A phenylalanine sits on a helix amid a largely acidic surface, and that patch is the site on our target, a PF08974 domain protein from Bacillota. The binder is an antibody Fv. Every structure and change in binding described here is predicted, not measured.

Target: MKIDFDNKQMDLLNKIGFPFSLSEDLSDDDILLIDEKVSEYFQLNGIDNDRVNDIGFLCESIIDCIS

Starting design: VH: EVQLVQSGAEVKKPGESLKISCKGSGYTFAIKYIAWVRQMPGKGLEWMGMIFPSDSVTRYSPSFQGQVTISADKSITTAYLQWSSLKASDTAMYYCARDYRLSRGIFAYWGQGTLVTVSS VL: DIVMTQTPLSSPVTLGQPASISCRSSQSVEYDSEHIRLSWLQQRPGQPPRLLIYKASTRASGVPDRFSGSGAGTDFTLKISRVEAEDVGVYYCMQYFSLPFTFGGGTKVEIK

This is the structural model for those sequences.
């Protein structure tokens, strides 16, 4: 599966870091790792006082792309 | 496929303890919120709280804070709802539900429910 | 806590006719027009709840297109364009904007 992430999505994904190229075909295992790391990043950085912030919306948008 | 399978119905007396379970399968258990929802007989739905199993961060509705304990065991992909001392007013159907994505409240997956009956 | 008020409490409907269910929140349940934290659930008799709509208007997977959601801010509507026998049950709105997450009181749809 090849996914065209936008610039903001790519910036976040590169900040998180993955052991594969985000711009090439992604395996099922690659998708699972994105889901895991982005979900954990959301939990740590995407919520302020129980409210979703801009980082959180960006994480949600990434999960939408891989779903 | 994603499944949430809850423990069986319980008949208890006031003052007894209880721990009911919700076993998740077909997904990465640790990275999805599990919520507990109460439905008293003939009544609507009430959100009790939720847990993120990876870090065990737990949030409670104020109505249930201090009344129940929500926990999870990642090694057996199971979430729990627990009372130290049941009351007759705890008689209800209890559901676990899993968040669809990250929004913490898009409950696309539900357990079958656990009926808890507390009578003197 | 955000209070969710549903009307009507009961909606008897002739098969094949439309039904419309209203949900009003005591305060806004959206961050903006793209991030509305409002869901609709269906509970058939004797069954767990089932997700129908999220983000006010997005149908969940496997939900027939006769179900539609609309609204923004504090006023939301679920419509069933042609009620079928399998649509009998209680419908709940739910906000997931602010903790604690809260449900409406429910609207019973039944065949008359």
């Amino acid at each position: 599966m090849k996914i065209d992430f936008d610039n903001k999505q790519m910036d976040l994904l590169n900040k998180i870091g993955f052991p594969f190229s985000l711009s090439e075909d992604l395996s099922d295992d690659d998708i699972l790792l994105i889901d895991e790391k982005v979900s954990e990043y959301f939990q740590l950085n995407g919520i302020d006082n129980d409210r979703v912030n801009d980082i959180g919306f960006l994480c949600e948008s990434i999960i939408d792309c891989i779903s | 496929e994603v499944q949430l399978v809850q423990s069986g119905a319980e008949v208890k007396k006031p003052g007894e303890s209880l721990k009911i379970s919700c076993k998740g399968s077909g997904y990465t258990f640790a990275i999805k919120y599990i919520a507990w929802v109460r439905q008293m007989p003939g009544k609507g739905l009430e959100w009790m709280g939720m847990i993120f199993p990876s870090d065990s961060v737990t949030r409670y509705s104020p109505s249930f804070q201090g009344q129940v304990t929500i926990s999870a065991d990642k090694s057996i992909t199971t979430a729990y709802l627990q009372w130290s001392s049941l009351k007759a007013s705890d008689t209800a159907m209890y559901y676990c539900a899993r968040d669809y994505r990250l929004s913490r409240g898009i409950f696309a997956y539900w357990g079958q429910g656990t009926l808890v009956t507390v009578s003197s | 806590d955000i209070v969710m008020t549903q009307t009507p409490l009961s909606s008897p409907v002739t098969l094949g006719q439309p039904a419309s269910i209203s949900c009003r929140s005591s305060q806004s349940v959206e961050y903006d027009s793209e991030h509305i934290r409002l869901s609709w659930l269906q509970q058939r008799p004797g069954q767990p709840p089932r997700l129908l709509i999220y983000k006010a208007s997005t149908r969940a997977s496997g939900v027939p297109d006769r179900f539609s959601g609309s609204g923004a801010g504090t006023d939301f509507t679920l419509k069933i364009s042609r009620v079928e026998a399998e649509d009998v049950g209680v419908y709940y709105c739910m906000q997931y904007f602010s903790l604690p997450f809260t449900f409406g009181g429910g609207t019973k749809v039944e065949i008359k």

Numbering is sequential along each chain. Binder residues are marked VH or VL, and unmarked residues are the target's. Each candidate is built on the baseline, the best design so far, and only improvements carry forward.

We begin with VH R101P and VL Y31D. The arginine pairs with D64, and the tyrosine touches R51, V52 and F57. Set against the baseline, this variant is a far weaker predicted binder. Proline retains only I63 and aspartate only F57, so the lost salt bridge is a plausible contributor.

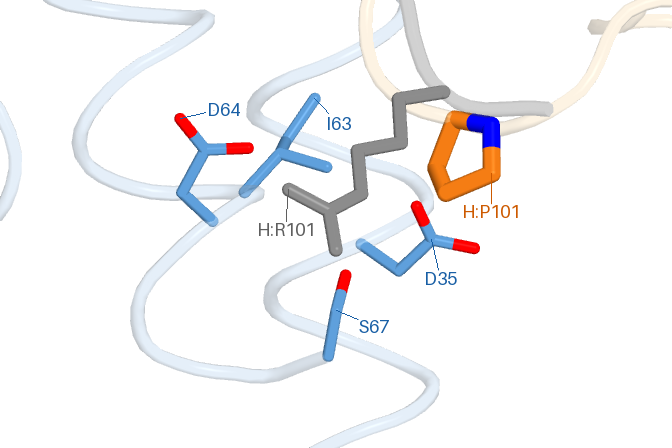
VH R101P near D35, I63, D64 and S67, with the old side chain gray, the new orange and target residues blue. Throughout, dashed lines are the polar contacts of just the one model drawn; the text counts only contacts that most of the models share.

Next come VH K32Y, VH L102G and VH R104F. The lysine pairs with D35, the leucine nestles against F42, C59 and I63, and the arginine lies on F42 and I47. Here the mutations sharply lower predicted binding. Phenylalanine keeps that packing, but tyrosine forfeits the salt bridge and glycine probably leaves a hydrophobic gap.

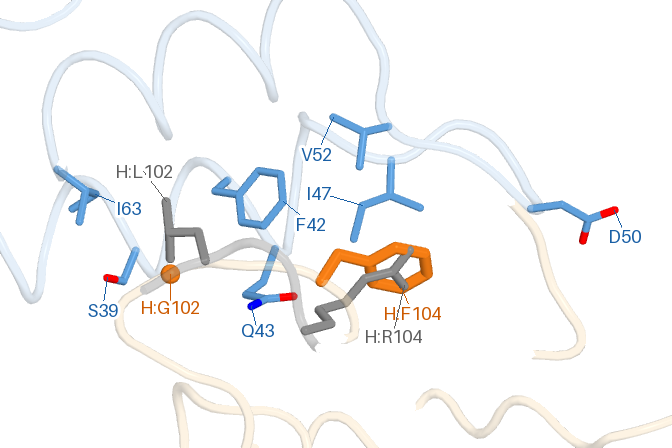
VH L102G and VH R104F near S39, F42, I47 and I63.

VH K32R changes only the lysine paired with D35. In predicted binding, it makes the design superior to the baseline, and is kept. Arginine preserves the salt bridge and adds a hydrogen bond to S39, probably because its broad guanidinium group can serve both partners.

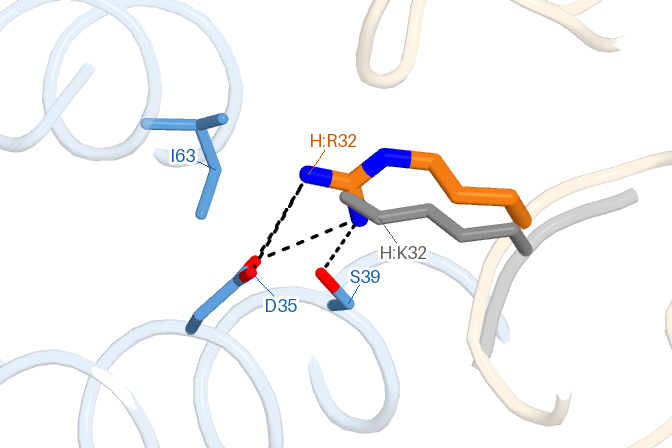
VH K32R near D35 and S39.

VH F52Y, VH R104K and VL L99I replace residues touching Q43, the F42/I47 patch and D50, respectively. Compared with the baseline, this candidate shows a large loss of predicted affinity. Tyrosine and isoleucine keep their partners, but lysine moves to I63 in a shifted pose. Uncovering the patch may be the cost.

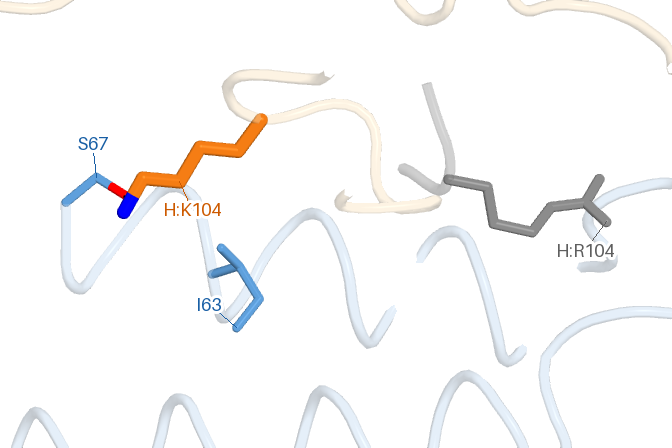
VH R104K near I63 and S67, with the old binder laid onto the new pose.

VH R32H removes the partner of D35 and S39, while VL Y31E and VL F97D replace rings resting on R51. Grafting them onto the baseline greatly loosens its predicted grip. No reliable pose emerges, so contacts cannot explain why.

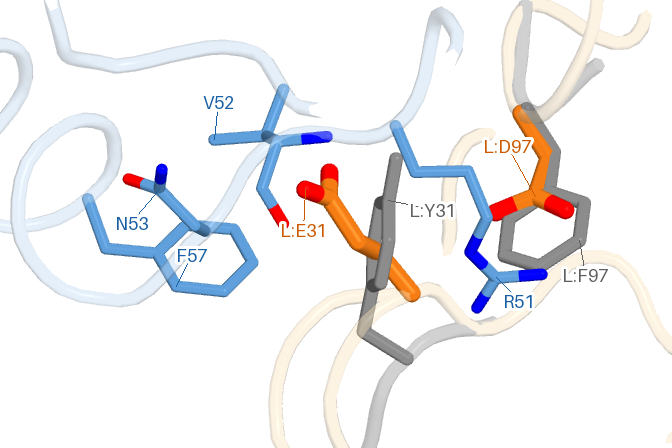
VL Y31E and VL F97D near R51, V52 and F57, laid onto the earlier design's pose.

VH V57S alters a residue grazing Q43, and VL A60F one with no lasting contact. The variant is predicted to be roughly equivalent to the baseline. Serine hydrogen-bonds to Q43, perhaps gaining little over bonding to water.

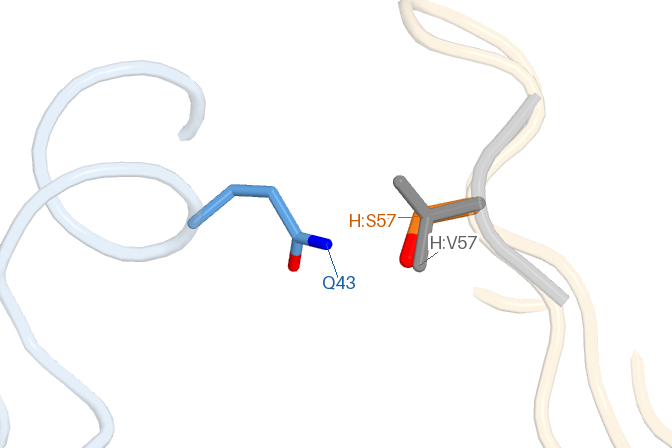
VH V57S beside Q43.

VH T28R replaces a threonine brushing L32, and VL S98E a serine with no steady partner. Here the pair raises predicted binding and joins the baseline. Arginine packs against L32, bonds to its backbone and pairs with E36, while glutamate pairs with R51. Both match local charge, so either or both may help.

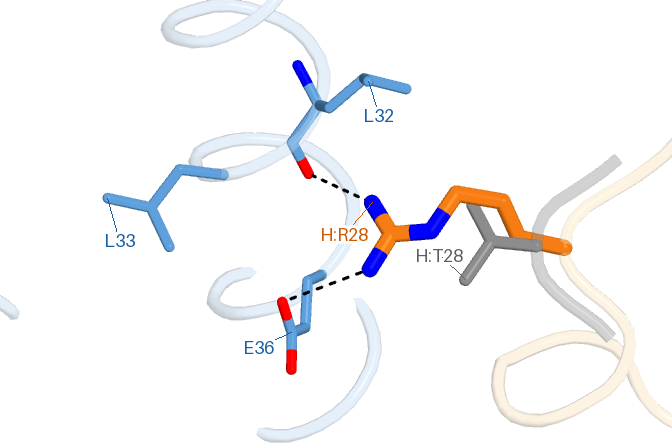
VH T28R near L32 and E36.

VH R28G removes that arginine, VH L102Y replaces the leucine against F42, C59 and I63, and VH S103N changes a serine skimming E60. Together they make the design far inferior in predicted binding. Glycine loses L32 and E36, asparagine only grazes F42, and tyrosine turns toward D64, possibly too bulky for the leucine's niche.

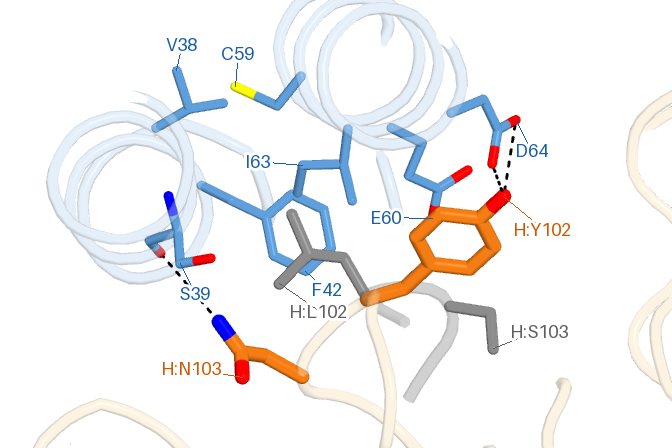
VH L102Y and VH S103N near F42, C59, I63 and D64.

VH R32V replaces the arginine holding D35 and S39, and VH V57Y the valine near Q43. Relative to the baseline, predicted affinity falls steeply. Tyrosine bonds to D50, but the new valine finds no partner, and VH R28 leaves E36 for D35. The acidic helix seems to want both arginines.

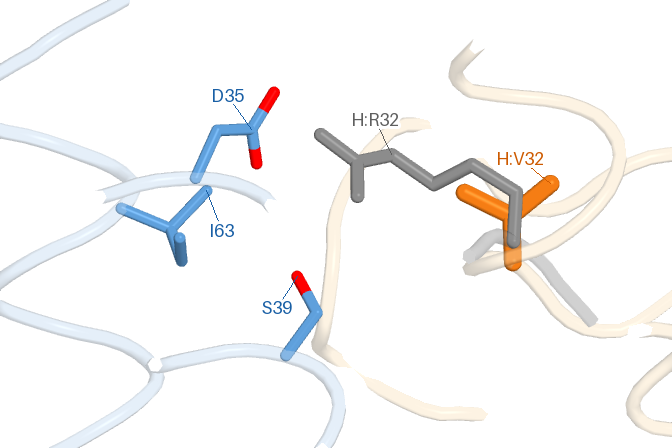
VH R32V near D35 and S39.

VH R28Y changes the partner of L32 and E36, while VH F52G removes a ring lying across S39, E40 and Q43. Adding them loosens the modelled grip severely. Both replacements make only glancing contact, suggesting losses in charge pairing and packing alike.

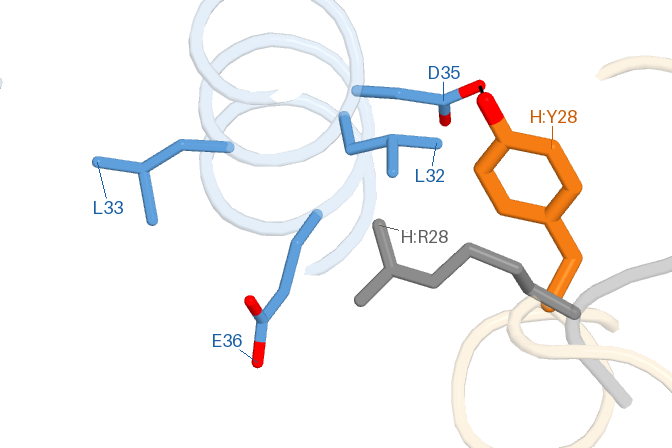
VH R28Y near L32, D35 and E36.

VH Y33L, alone, replaces a tyrosine that touches F42 and hydrogen-bonds to Q43. This variant is a much weaker predicted binder than the baseline. Leucine scarcely reaches Q43, and VH D55 loses its bond there too, so the tyrosine probably helps organize its surroundings.

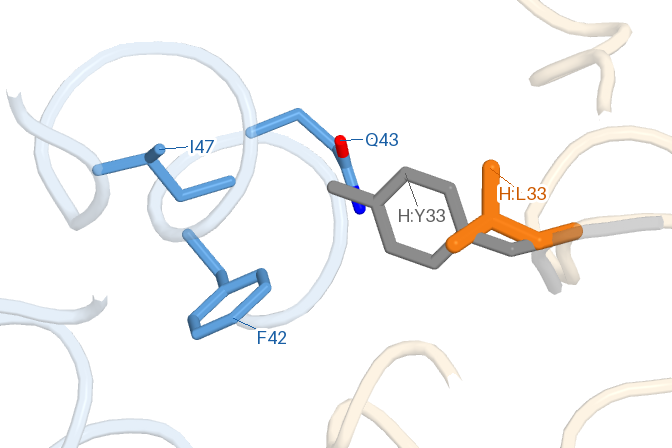
VH Y33L near F42, Q43 and I47.

VH D55V changes another hydrogen-bond partner of Q43. Here one mutation greatly lowers computed binding. Valine still touches Q43 but cannot bond to its amide, and VH Y33 slips off F42. Touching this glutamine is apparently not enough.

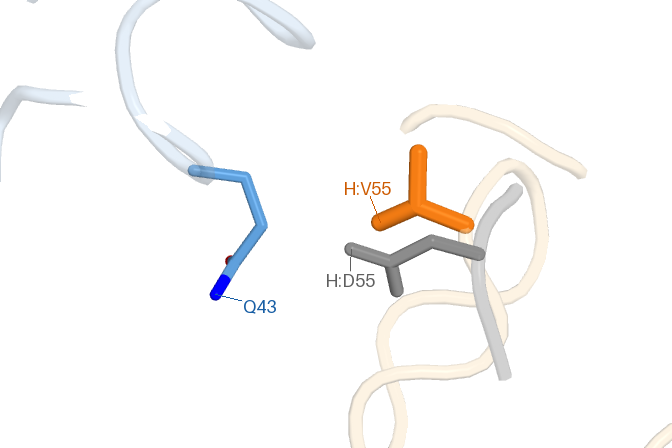
VH D55V beside Q43.

VH R104F returns with VH I106V and VH F107Y. The arginine covers F42 and I47 and bonds to the D50 backbone, while the other two lack steady contacts. In predicted binding, the trio is superior to the baseline and carries forward. Phenylalanine spans F42, I47 and V52, and its backbone bonds to E60. A ring plausibly suits this hydrophobic patch, though its companions, still off the target, may help shape the loop.

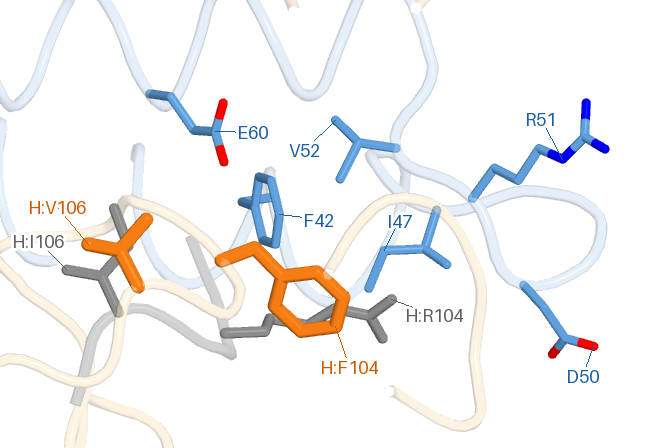
VH R104F and VH I106V with F42, I47, V52 and E60.

VL Y31D now appears alone, replacing a tyrosine that touches F57 and bonds to the V52 backbone. Compared with the baseline, predicted affinity is essentially unchanged. Aspartate keeps only F57, so the bond seems dispensable. That points to VH R101P in the first candidate, although the baseline has since changed.

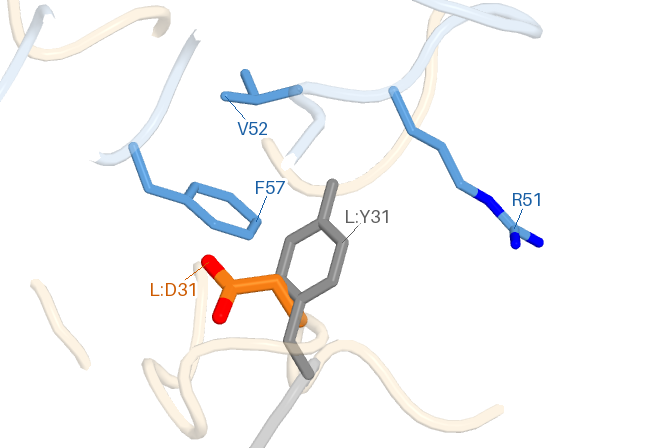
VL Y31D near R51, V52 and F57.

VH Y33N, VH R101Y and VH L102G replace partners of Q43, D64 and the F42/C59/I63 niche, respectively. Grafted onto the baseline, they greatly loosen its predicted grip. Asparagine and glycine hardly reach the target, and tyrosine retains only S67. Several central contacts vanish together, so blame cannot be divided.

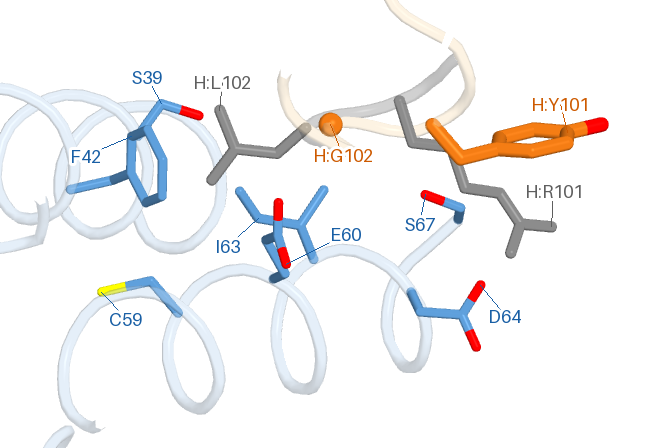
VH L102G and VH R101Y near F42, I63, D64 and S67.

VH S54G removes a serine bonded to E40, and VH F104W enlarges the ring on F42, I47 and V52. The variant is a predicted binder about equal to the baseline. Glycine loses its bond, while tryptophan extends to D50 and R51. Both may be tolerated, or their effects may cancel.

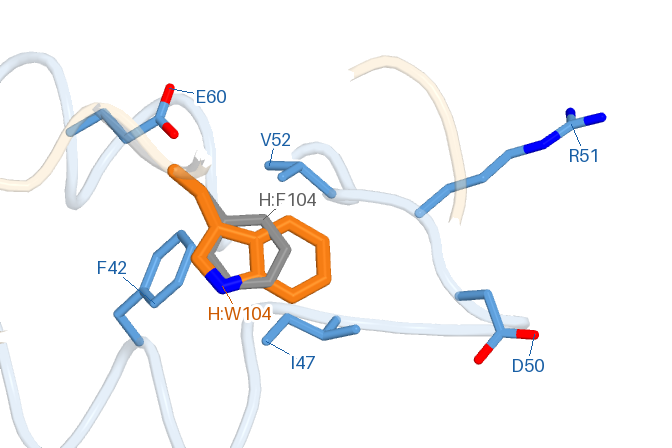
VH F104W near F42, I47, D50, R51 and V52.

VH F52K, VH R59L and VH R101N alter residues on the S39/E40/Q43 surface, I47 and D64, respectively. Here predicted binding drops sharply. Lysine holds only Q43, leucine loses contact, and asparagine settles on I63. Lost ring packing and the broken salt bridge probably both contribute.

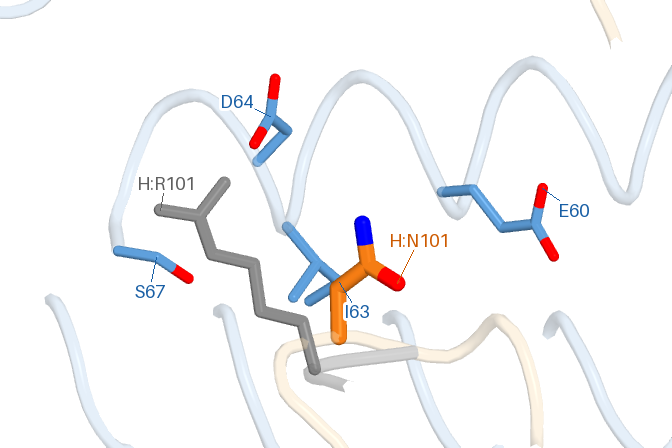
VH R101N near I63, D64 and S67.

VH S103K changes a serine grazing E60 and D64, while VL S33D and VL A60L alter residues without steady contacts. In predicted binding, the candidate is on par with the baseline. Only lysine engages, pairing with D64, perhaps redundantly since VH R101 already does.

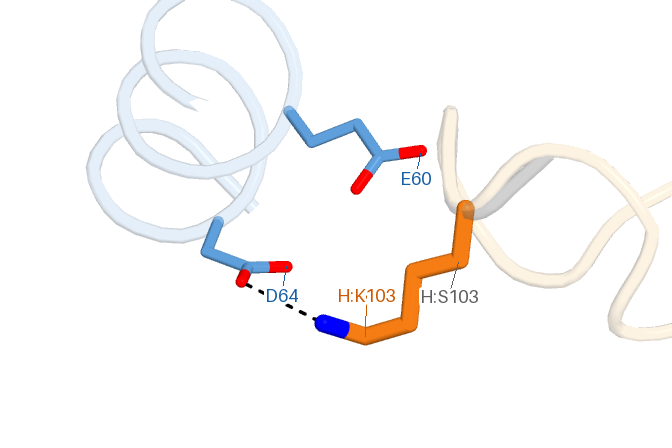
VH S103K near E60 and D64.

The best design carries VH T28R, VH K32R, VH R104F, VH I106V, VH F107Y and VL S98E. It is predicted to bind far better than the start, with a confidently modelled interface.

Final design: VH: EVQLVQSGAEVKKPGESLKISCKGSGYRFAIRYIAWVRQMPGKGLEWMGMIFPSDSVTRYSPSFQGQVTISADKSITTAYLQWSSLKASDTAMYYCARDYRLSFGVYAYWGQGTLVTVSS VL: DIVMTQTPLSSPVTLGQPASISCRSSQSVEYDSEHIRLSWLQQRPGQPPRLLIYKASTRASGVPDRFSGSGAGTDFTLKISRVEAEDVGVYYCMQYFELPFTFGGGTKVEIK

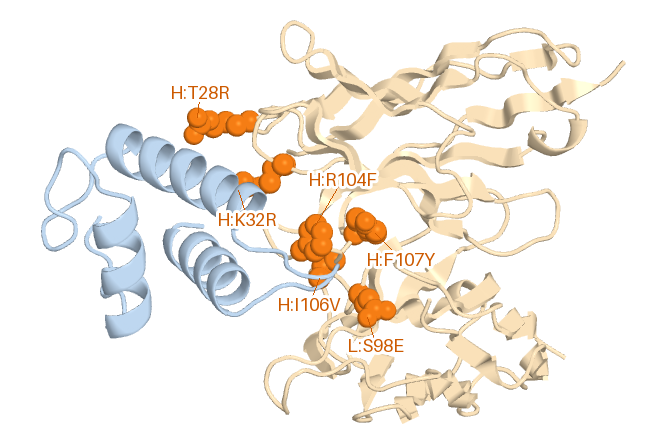
The final complex, with the target pale blue, the binder pale orange and side chains differing from the start as orange spheres.

The predictions favor a hydrophobic center ringed by matching charges. At the center, leucine at VH 102 fits against F42, C59 and I63, and an aromatic ring at VH 104 covers F42, I47 and V52. Around them, arginines at VH 28, VH 32 and VH 101 meet E36, D35 and D64, while glutamate at VL 98 meets R51. Q43 wants hydrogen bonds from VH Y33 and VH D55, with the ring of VH F52 alongside.

Single mutations support the choices at VH 32, VH 33 and VH 55, and the rest are inferred from combinations. The predictions argue against replacing Q43's hydrogen-bond partners with aliphatic side chains, putting glycine or tyrosine at VH 102, or removing those arginines. They also show little reward for extra polar contacts to target residues that already have good partners.